# Substitutions in a minibinder against a peptidyl-prolyl cis-trans isomerase

Target, a peptidyl-prolyl cis-trans isomerase: MADEQLPTGWEKRLSRSTGQHYYLNVYTKESQWDVPDKPAEPVSSSGPEQVQCSHLLVKHKDSRRPSSWREENITRTKDEALELVKSYREQIVQGKASFADLASKYSDCSSAKRGGDLGSFKRGAMQKPFEEASFALKVGELSEPVFTDSGVHIILRTV

Starting minibinder: MYEKFKKEMEKLPEKDKEKIWELFKLGKYEEARKELKRLMKKYGLPDSEFLEDIEEMKIYLRQFANEYFQ

Predicted structure:
């Protein structure tokens, strides 16, 4: 089999259940269905092995699942979701509301019942933009808005 | 095959799904696979094909968890 199209650090594998191929990052051990378009990078030894974060998610009509405990059919646009997230972030930064209180009331994620707490996680667990933002935060730091297929997030690193 | 995986995961009790997700979040993939296999048997659910390859399970489970829990 010719593998000249595959960037370095990826292995092409065959799914036994679908008969289709998937791709393994040999450094992170993460697998994906999509053909990778960038070389895999060796894992850096710097930075935390795992983090604990909370998040507040505002979904929009183009989210992967535009539905939540708050609203069966979410119709707001991505721009509207971003503006809501910015408003919540501003309230937190100004000390007018706590992260946990706003997440409990307004997050479209099921973690709202826990004030947005996602618990601890290592790289490989979350969607990539979420992961990169989370691992870049210092303990106690609140992220800028982060976009994923789920919607628009703000992330608070708690451990 | 993801839709089939999703339907079977949705039939598991919430507490069991959360346990699987906690193991996955901590990179305990073989433990998650073994526990999911045990749960599928416990609840009489068809399971075997997507649990035979741990890399395939990781892809499906990550997708499910990010969709279901977020």
């Amino acid at each position: 089999m010719a593998d000249e199209q595959l960037p370095t650090g990826w292995e092409k594998r065959l799914s036994r259940s679908t008969g289709q191929h998937y791709y393994l990052n040999v450094y992170t051990k993460e697998s994906q269905w999509d053909v990778p378009d960038k070389p895999a990078e060796p894992v850096s030894s710097s930075g935390p092995e795992q983090v604990q974060c909370s998040h507040l998610l505002v979904k929009h009509k183009d989210s992967r699942r535009p539905s939540s405990w708050r609203e069966e059919n979410i119709t707001r646009t991505k721009d509207e979701a971003l503006e809501l997230v910015k408003s919540y972030r501003e309230q937190i930064v100004q000390g007018k509301a706590s992260f946990a209180d706003l997440a409990s009331k307004y997050s479209d994620c099921s973690s709202a019942k826990r004030g947005g707490d996602l618990g601890s996680f290592k790289r490989g667990a979350m969607q990539k933009p979420f992961e990169e933002a989370s691992f870049a935060l210092k303990v106690g730091e609140l992220s800028e808005p982060v976009f994923t297929d789920s919607g628009v997030h703000i992330i608070l690193r708690t451990v | 095959m993801y839709e089939k995986f999703k339907k079977e995961m949705e039939k598991l009790p919430e507490k069991d799904k959360e346990k699987i997700w906690e193991l996955f979040k901590l990179g305990k993939y073989e433990e998650a696979r073994k526990e999911l296999k045990r749960l599928m048997k416990k609840y009489g659910l068809p399971d075997s094909e997507f649990l035979e390859d741990i890399e395939e399970m990781k892809i499906y489970l990550r997708q499910f968890a990010n969709e279901y829990f977020q």

All structures here are models, and every verdict on binding is a prediction drawn from them, not a measurement.

## 1. What happens when binder Glu14 changes to Leu?

The variant performs about the same in silico, so the starting design remains the parent sequence. Position 14 lies in helix 2, and neither side chain keeps a steady contact with the target, which probably explains the indifference.

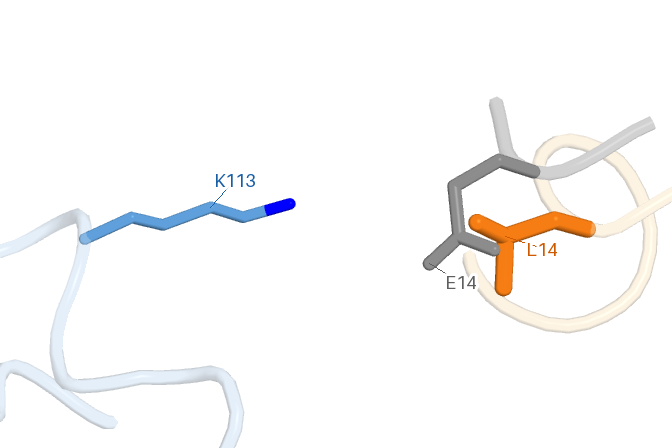
Glu14 to Leu, with the old side chain in gray, the new one in orange and target Lys113 in blue. These views use one predicted model apiece and draw its polar contacts as dashes; the text goes by what most predictions agree on, which may be fewer bonds.

## 2. What does binder Lys25 to Met do?

It is predicted to destabilize the complex severely. From helix 2, Lys25 hydrogen-bonds to the backbone of target Leu118 and rests against Phe121 and Ala125, while its own backbone bonds to that of target Lys122. With Met, the binder cannot be placed reliably. Met has a similar reach but no charged amine, suggesting that the polar tip matters.

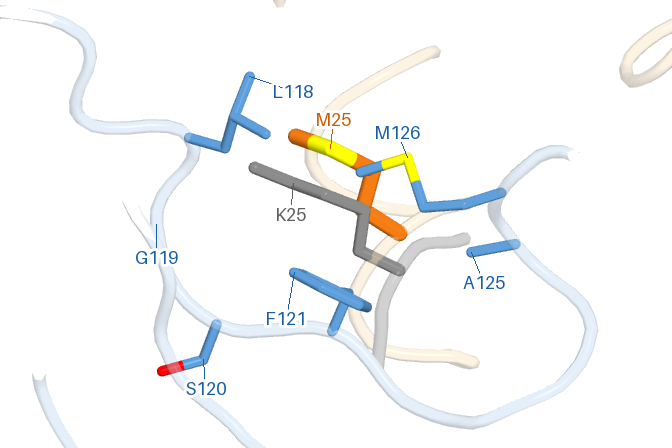
Lys25 to Met, beside target Leu118, Phe121, Ala125 and Met126.

## 3. How does binder Arg62 to Gln fare?

This variant underperforms in silico. Arg62, in helix 4, hydrogen-bonds to the backbones of target Ser31 and Gly124 and lies against Ala125. Gln bonds only to the Ala125 backbone, and is probably too short to bridge these separate stretches of the target.

Binder Asn66 gains a backbone hydrogen bond to target Ser150, but binder Glu67, Phe69 and Gln70 lose theirs to target Arg65, Ser110 and Lys59, respectively.

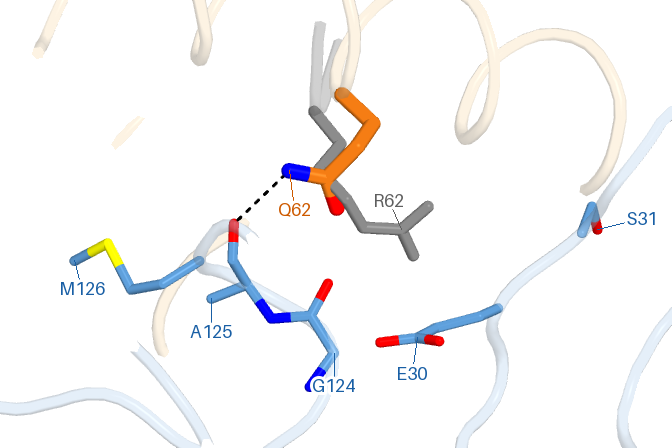
Arg62 to Gln, with target Ser31, Gly124 and Ala125.

## 4. What follows from changing binder Glu55 to Ile?

The substitution is expected to hurt badly. Glu55, in helix 4, leans on target Tyr22 and hydrogen-bonds to Ser31, whereas the variant has no dependable modeled position. Ile cannot form that bond, and its branching close to the backbone may also fit poorly.

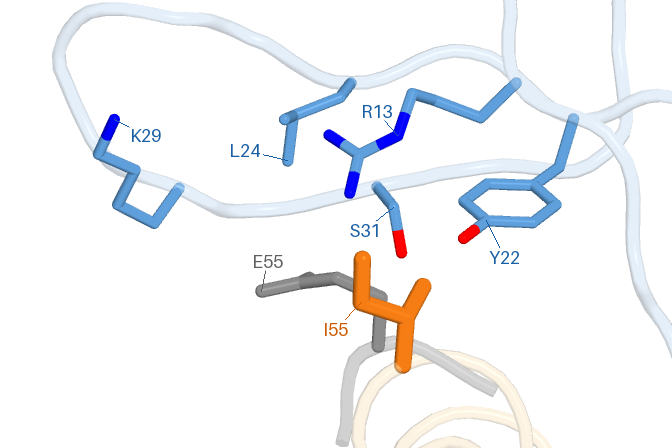
Glu55 to Ile, near target Tyr22, Leu24 and Ser31.

## 5. What is the effect of binder Glu52 to Ala?

The prediction is essentially unchanged. Glu52 sits in a loop and only grazes target Arg16, while Ala settles against it. The acid apparently contributes little, despite its positively charged neighbor.

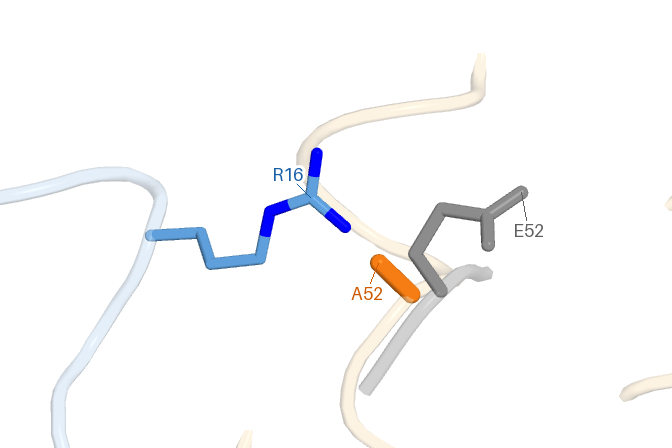
Glu52 to Ala, next to target Arg16.

## 6. How does binder Lys25 to Tyr compare with the parent sequence?

It underperforms by a wide margin in silico. Where Lys reaches past target Phe121 and Ala125 to bond with the Leu118 backbone, Tyr leaves the binder's placement uncertain. A rigid, neutral ring seems a poor stand-in for a flexible chain ending in an amine, even though its hydroxyl can donate a hydrogen bond.

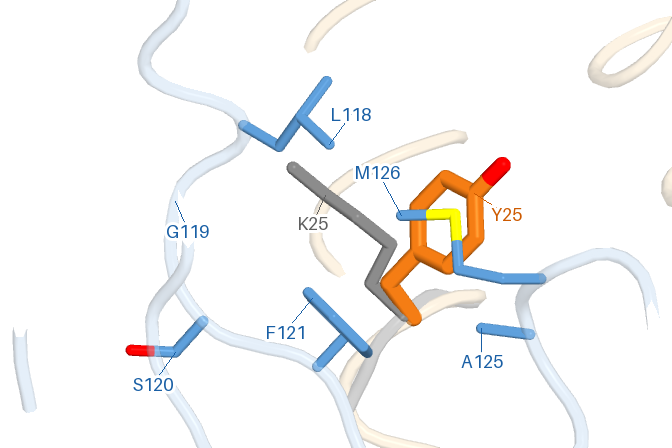
Lys25 to Tyr, overlaid on the parent's pose, with target Leu118, Phe121 and Ala125.

## 7. What if binder Glu52 changes to Lys?

The substitution is predicted to be neutral. Like Glu, Lys only brushes target Arg16. Reversing the charge would usually disrupt an important ion pair, so this loop position probably does not form one.

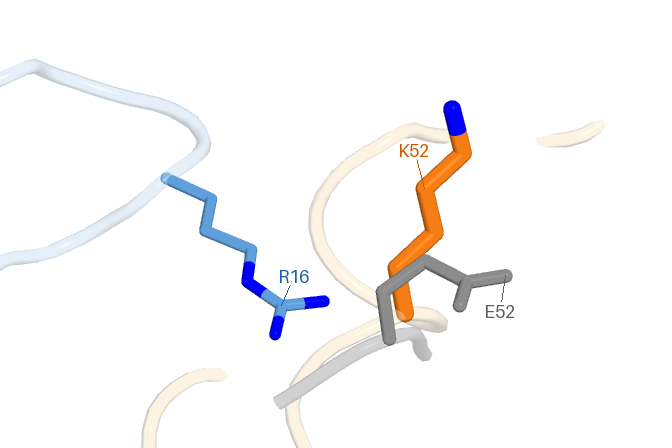
Glu52 to Lys, shown with target Arg16.

## 8. What about binder Glu52 to Asp?

The variant is again level with the parent sequence in silico. Asp keeps the negative charge on a shorter side chain and remains at the fringe of target Arg16. Among the residues tried here, neither size nor charge appears to matter much.

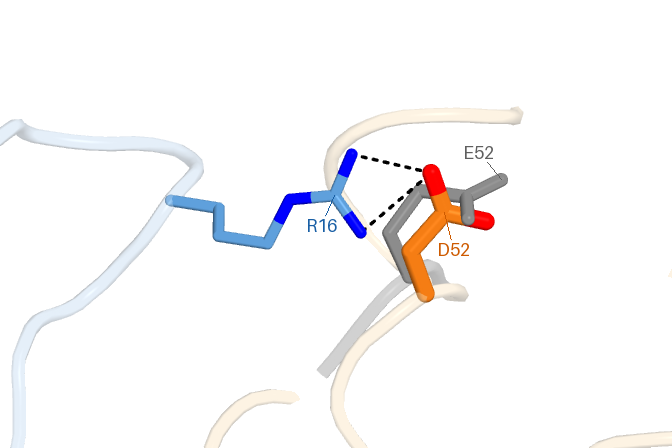
Glu52 to Asp, alongside target Arg16.

## 9. What does changing binder Tyr60 to Asp do?

A large destabilization of the complex is predicted. Tyr60, in helix 4, packs against target Trp33, and with Asp the model finds no trustworthy arrangement of the partners. A small acid cannot supply a ring's broad surface. Asp also favors helices less, so the damage may extend to the binder's own structure.

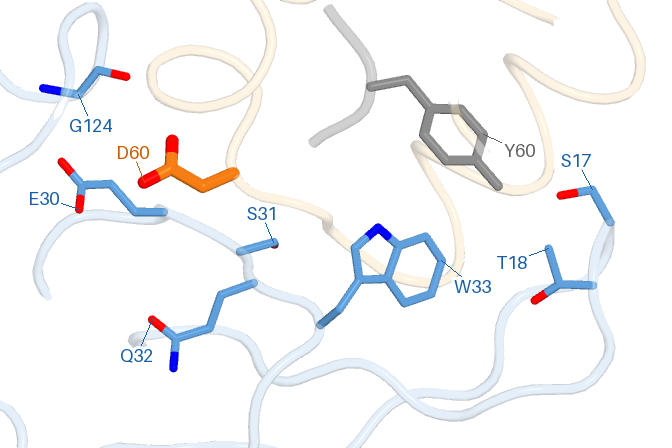
Tyr60 to Asp, superimposed on the parent's pose, with target Ser31, Gln32 and Trp33.

## 10. How does binder Asp53 to Leu turn out?

It is expected neither to help nor to hurt, and the starting design is still the parent sequence. This loop residue trades a hydrogen bond to target Tyr22 for packing against Arg16. The contacts may offset each other, or both may be minor.

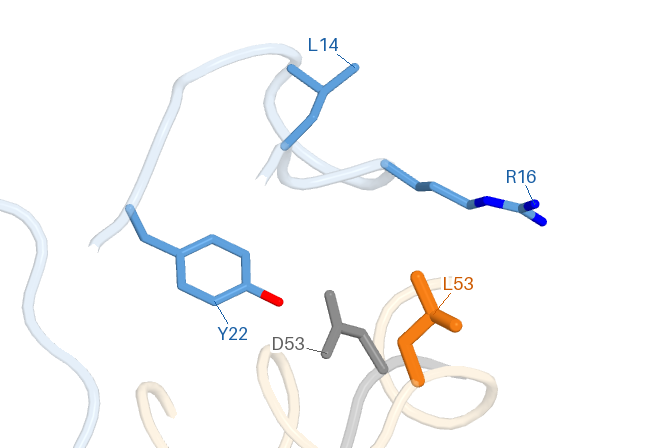
Asp53 to Leu, among target Leu14, Arg16 and Tyr22.

## 11. What comes of binder Gln70 to Leu?

The substitution is predicted to stabilize the complex, and this variant becomes the parent sequence. At the binder's C-terminus, Gln70 packs against target His55 and Cys109, hydrogen-bonds to Gln127 and Ser150, and bonds through its backbone to Lys59. Leu makes only light contact with target His55, Leu57, Lys59, Cys109, Leu118, Met126 and Ser150.

Meanwhile, binder Asn66 gains packing with target Met126 and a bond to the Gln127 backbone, and binder Tyr60 loses touch with target Trp33. A hydrophobic residue may suit this partly nonpolar pocket, though Leu's faint contacts alone do not explain the gain.

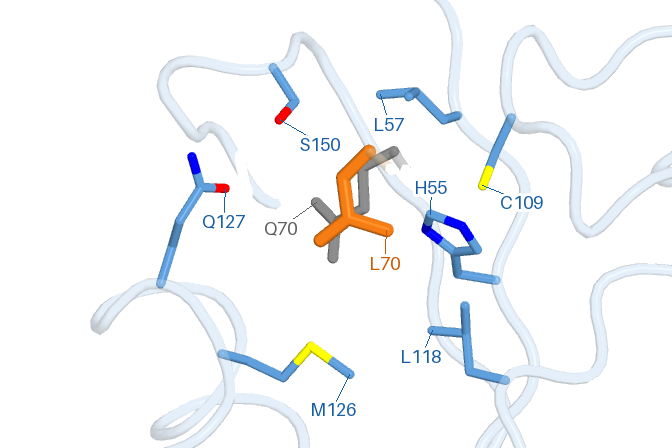
Gln70 to Leu, with target His55, Leu57, Cys109, Leu118 and Met126.

## 12. What is the result of binder Glu55 to Thr?

The variant underperforms the new parent sequence in silico. In that parent, Glu55 lies against target Tyr22 and Leu24, while Thr reaches only Tyr22. Both Thr and Ile branch near the backbone and lack a charge, so this helix position may prefer a longer, acidic side chain.

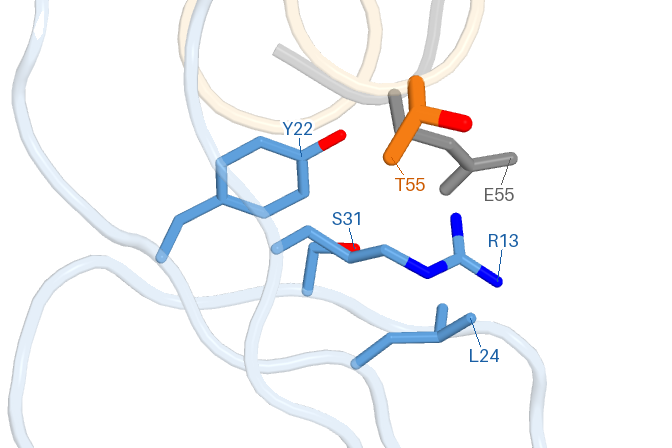
Glu55 to Thr, beside target Tyr22, Leu24 and Ser31.

## 13. What happens with binder Gly27 to Asp?

It is expected to hurt. Gly27, in a loop, scarcely meets target Lys122, whereas Asp packs against it and forms a salt bridge. However, binder Arg62 loses its packing with target Ala125, as does binder Asn66 with target Met126. The new ion pair may not repay those losses, or the loop may need glycine's flexibility.

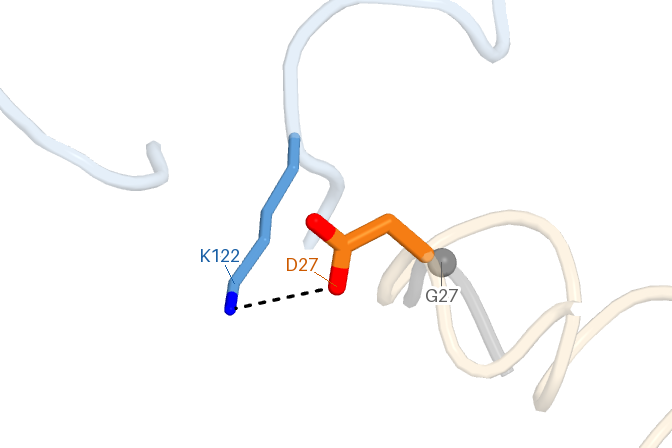
Gly27 to Asp, next to target Lys122.

## 14. How does the complex respond to binder Glu67 to Lys?

It is predicted to be strongly destabilized. Glu67, late in helix 4, rests against target Arg64. Lys keeps that contact but brings a positive charge close to the arginine, so an attraction probably gives way to repulsion.

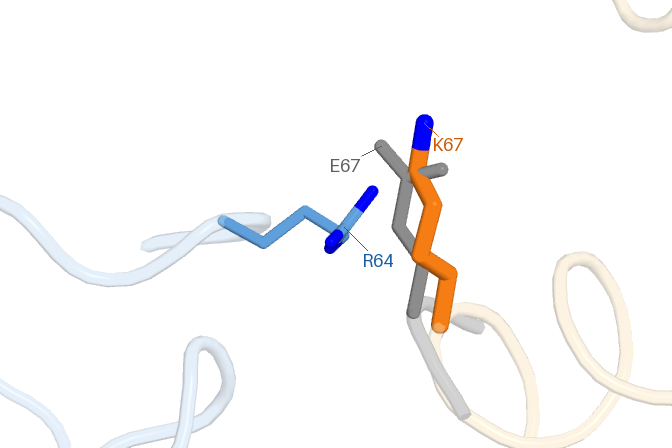
Glu67 to Lys, shown with target Arg64.

## 15. What does binder Ile59 to Met do?

This variant outperforms the parent sequence in silico, and Met59 is carried forward with Leu70. In the parent, Ile59 in helix 4 packs only against target Ser31. Met reaches target Tyr22, Ser31, Gln32 and Trp33, as Ile did in the starting design, and binder Tyr60 regains target Trp33. A flexible, unbranched side chain plausibly adapts better to this partly aromatic surface.

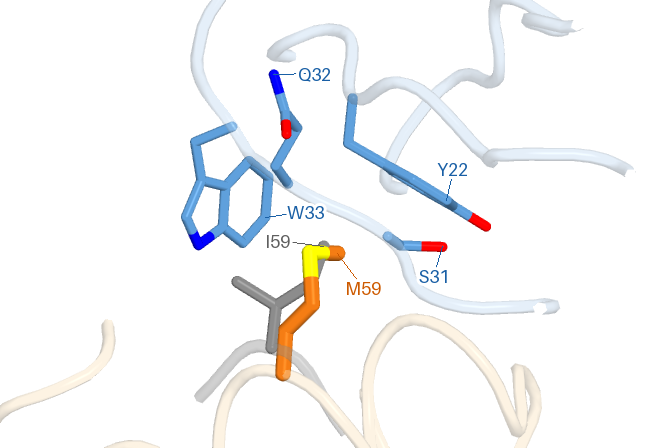
Ile59 to Met, among target Tyr22, Ser31, Gln32 and Trp33.

## 16. What if binder Lys25 changes to Glu?

The substitution is expected to hurt greatly. Lys25 still bonds to the backbone of target Leu118 and lies along Phe121 and Ala125, but the Glu variant cannot be positioned with confidence. A carboxylate cannot donate a hydrogen bond to a backbone carbonyl. Met, Tyr and Glu all lack lysine's amine, making its loss a likely shared cause.

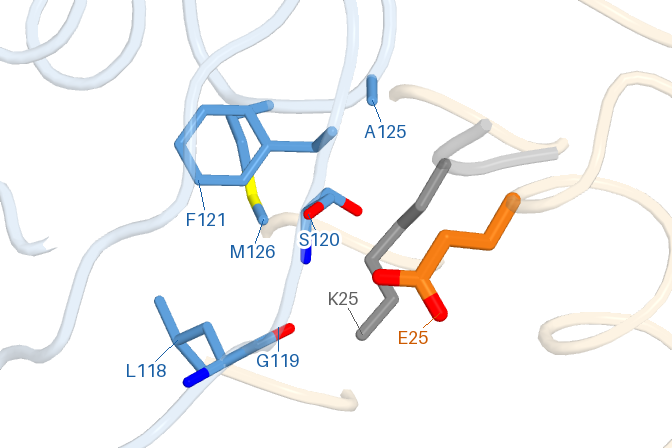
Lys25 to Glu, near target Leu118, Phe121 and Ala125.

## 17. How does binder Leu70 to Tyr fare?

It is expected to help, and Tyr70 joins Met59 in the parent sequence. Before the substitution, Leu70 packs only against target Leu118. Tyr contacts target Cys109, Leu118 and Met126, and its backbone hydrogen-bonds to Lys59, so the larger ring probably fills the pocket more fully.

Changes elsewhere may contribute: binder Lys25 now touches target Met126, and binder Arg62 gains a salt bridge with target Glu30 and packing with Gly124.

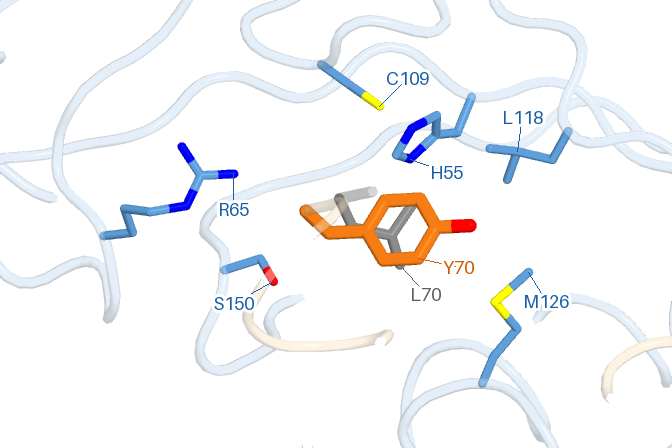
Leu70 to Tyr, with target His55, Cys109, Leu118 and Met126.

## 18. What is the effect of binder Glu67 to Leu?

The variant underperforms heavily in silico. Leu preserves both the packing against target Arg64 and the backbone hydrogen bond to Arg65, so the local contacts do not explain the drop. Farther away, binder Arg62 loses its packing with target Ala125 and its salt bridge with Glu131, and binder Asn66 no longer lies against target Met126. Since Leu and Lys both fare poorly, a negative charge near the target's arginines may be what counts.

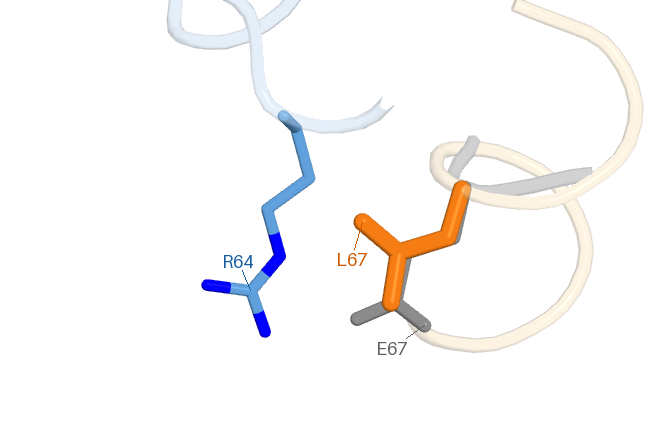
Glu67 to Leu, alongside target Arg64.

## Which design comes out on top?

Variant 17 does, and it far outperforms the starting design in silico, with a confidently modeled interface. It differs from the start by Ile59 to Met and Gln70 to Tyr, the latter reached by way of Leu.

Final sequence: MYEKFKKEMEKLPEKDKEKIWELFKLGKYEEARKELKRLMKKYGLPDSEFLEDIEEMKMYLRQFANEYFY

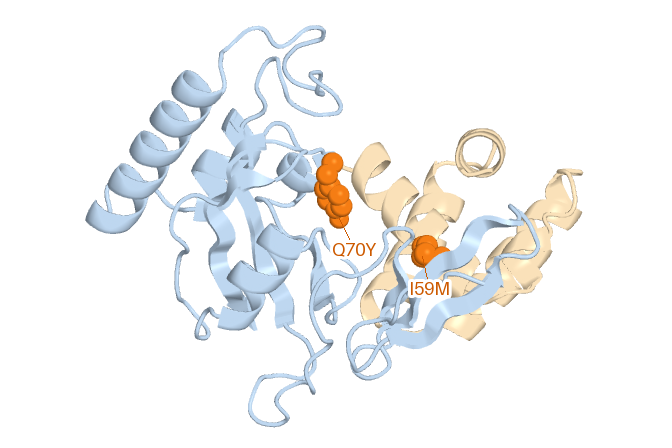
The whole final complex, with the target in pale blue, the binder in pale orange, and binder Met59 and Tyr70 as orange spheres.

## What does this target want from a binder?

The predictions favor a large hydrophobic residue at binder position 70, with Tyr the best of those tried, against target Cys109, Leu118 and Met126. They also favor flexible Met at 59 and aromatic Tyr at 60, on the surface around target Trp33.

Long, charged binder side chains appear to carry much of the remaining interface. Lys25 reaches the backbone of target Leu118, Glu55 lies on target Tyr22, Arg62 links target Glu30 and Glu131 with the Gly124 to Met126 loop, and Glu67 sits beside target Arg64.

Binder positions 14, 52 and 53 tolerate the substitutions tried, without predicted gain. The models argue against removing the amine at 25, putting Asp at 27 or 60, using Ile or Thr at 55, shortening Arg62 to Gln, or giving up the negative charge at 67.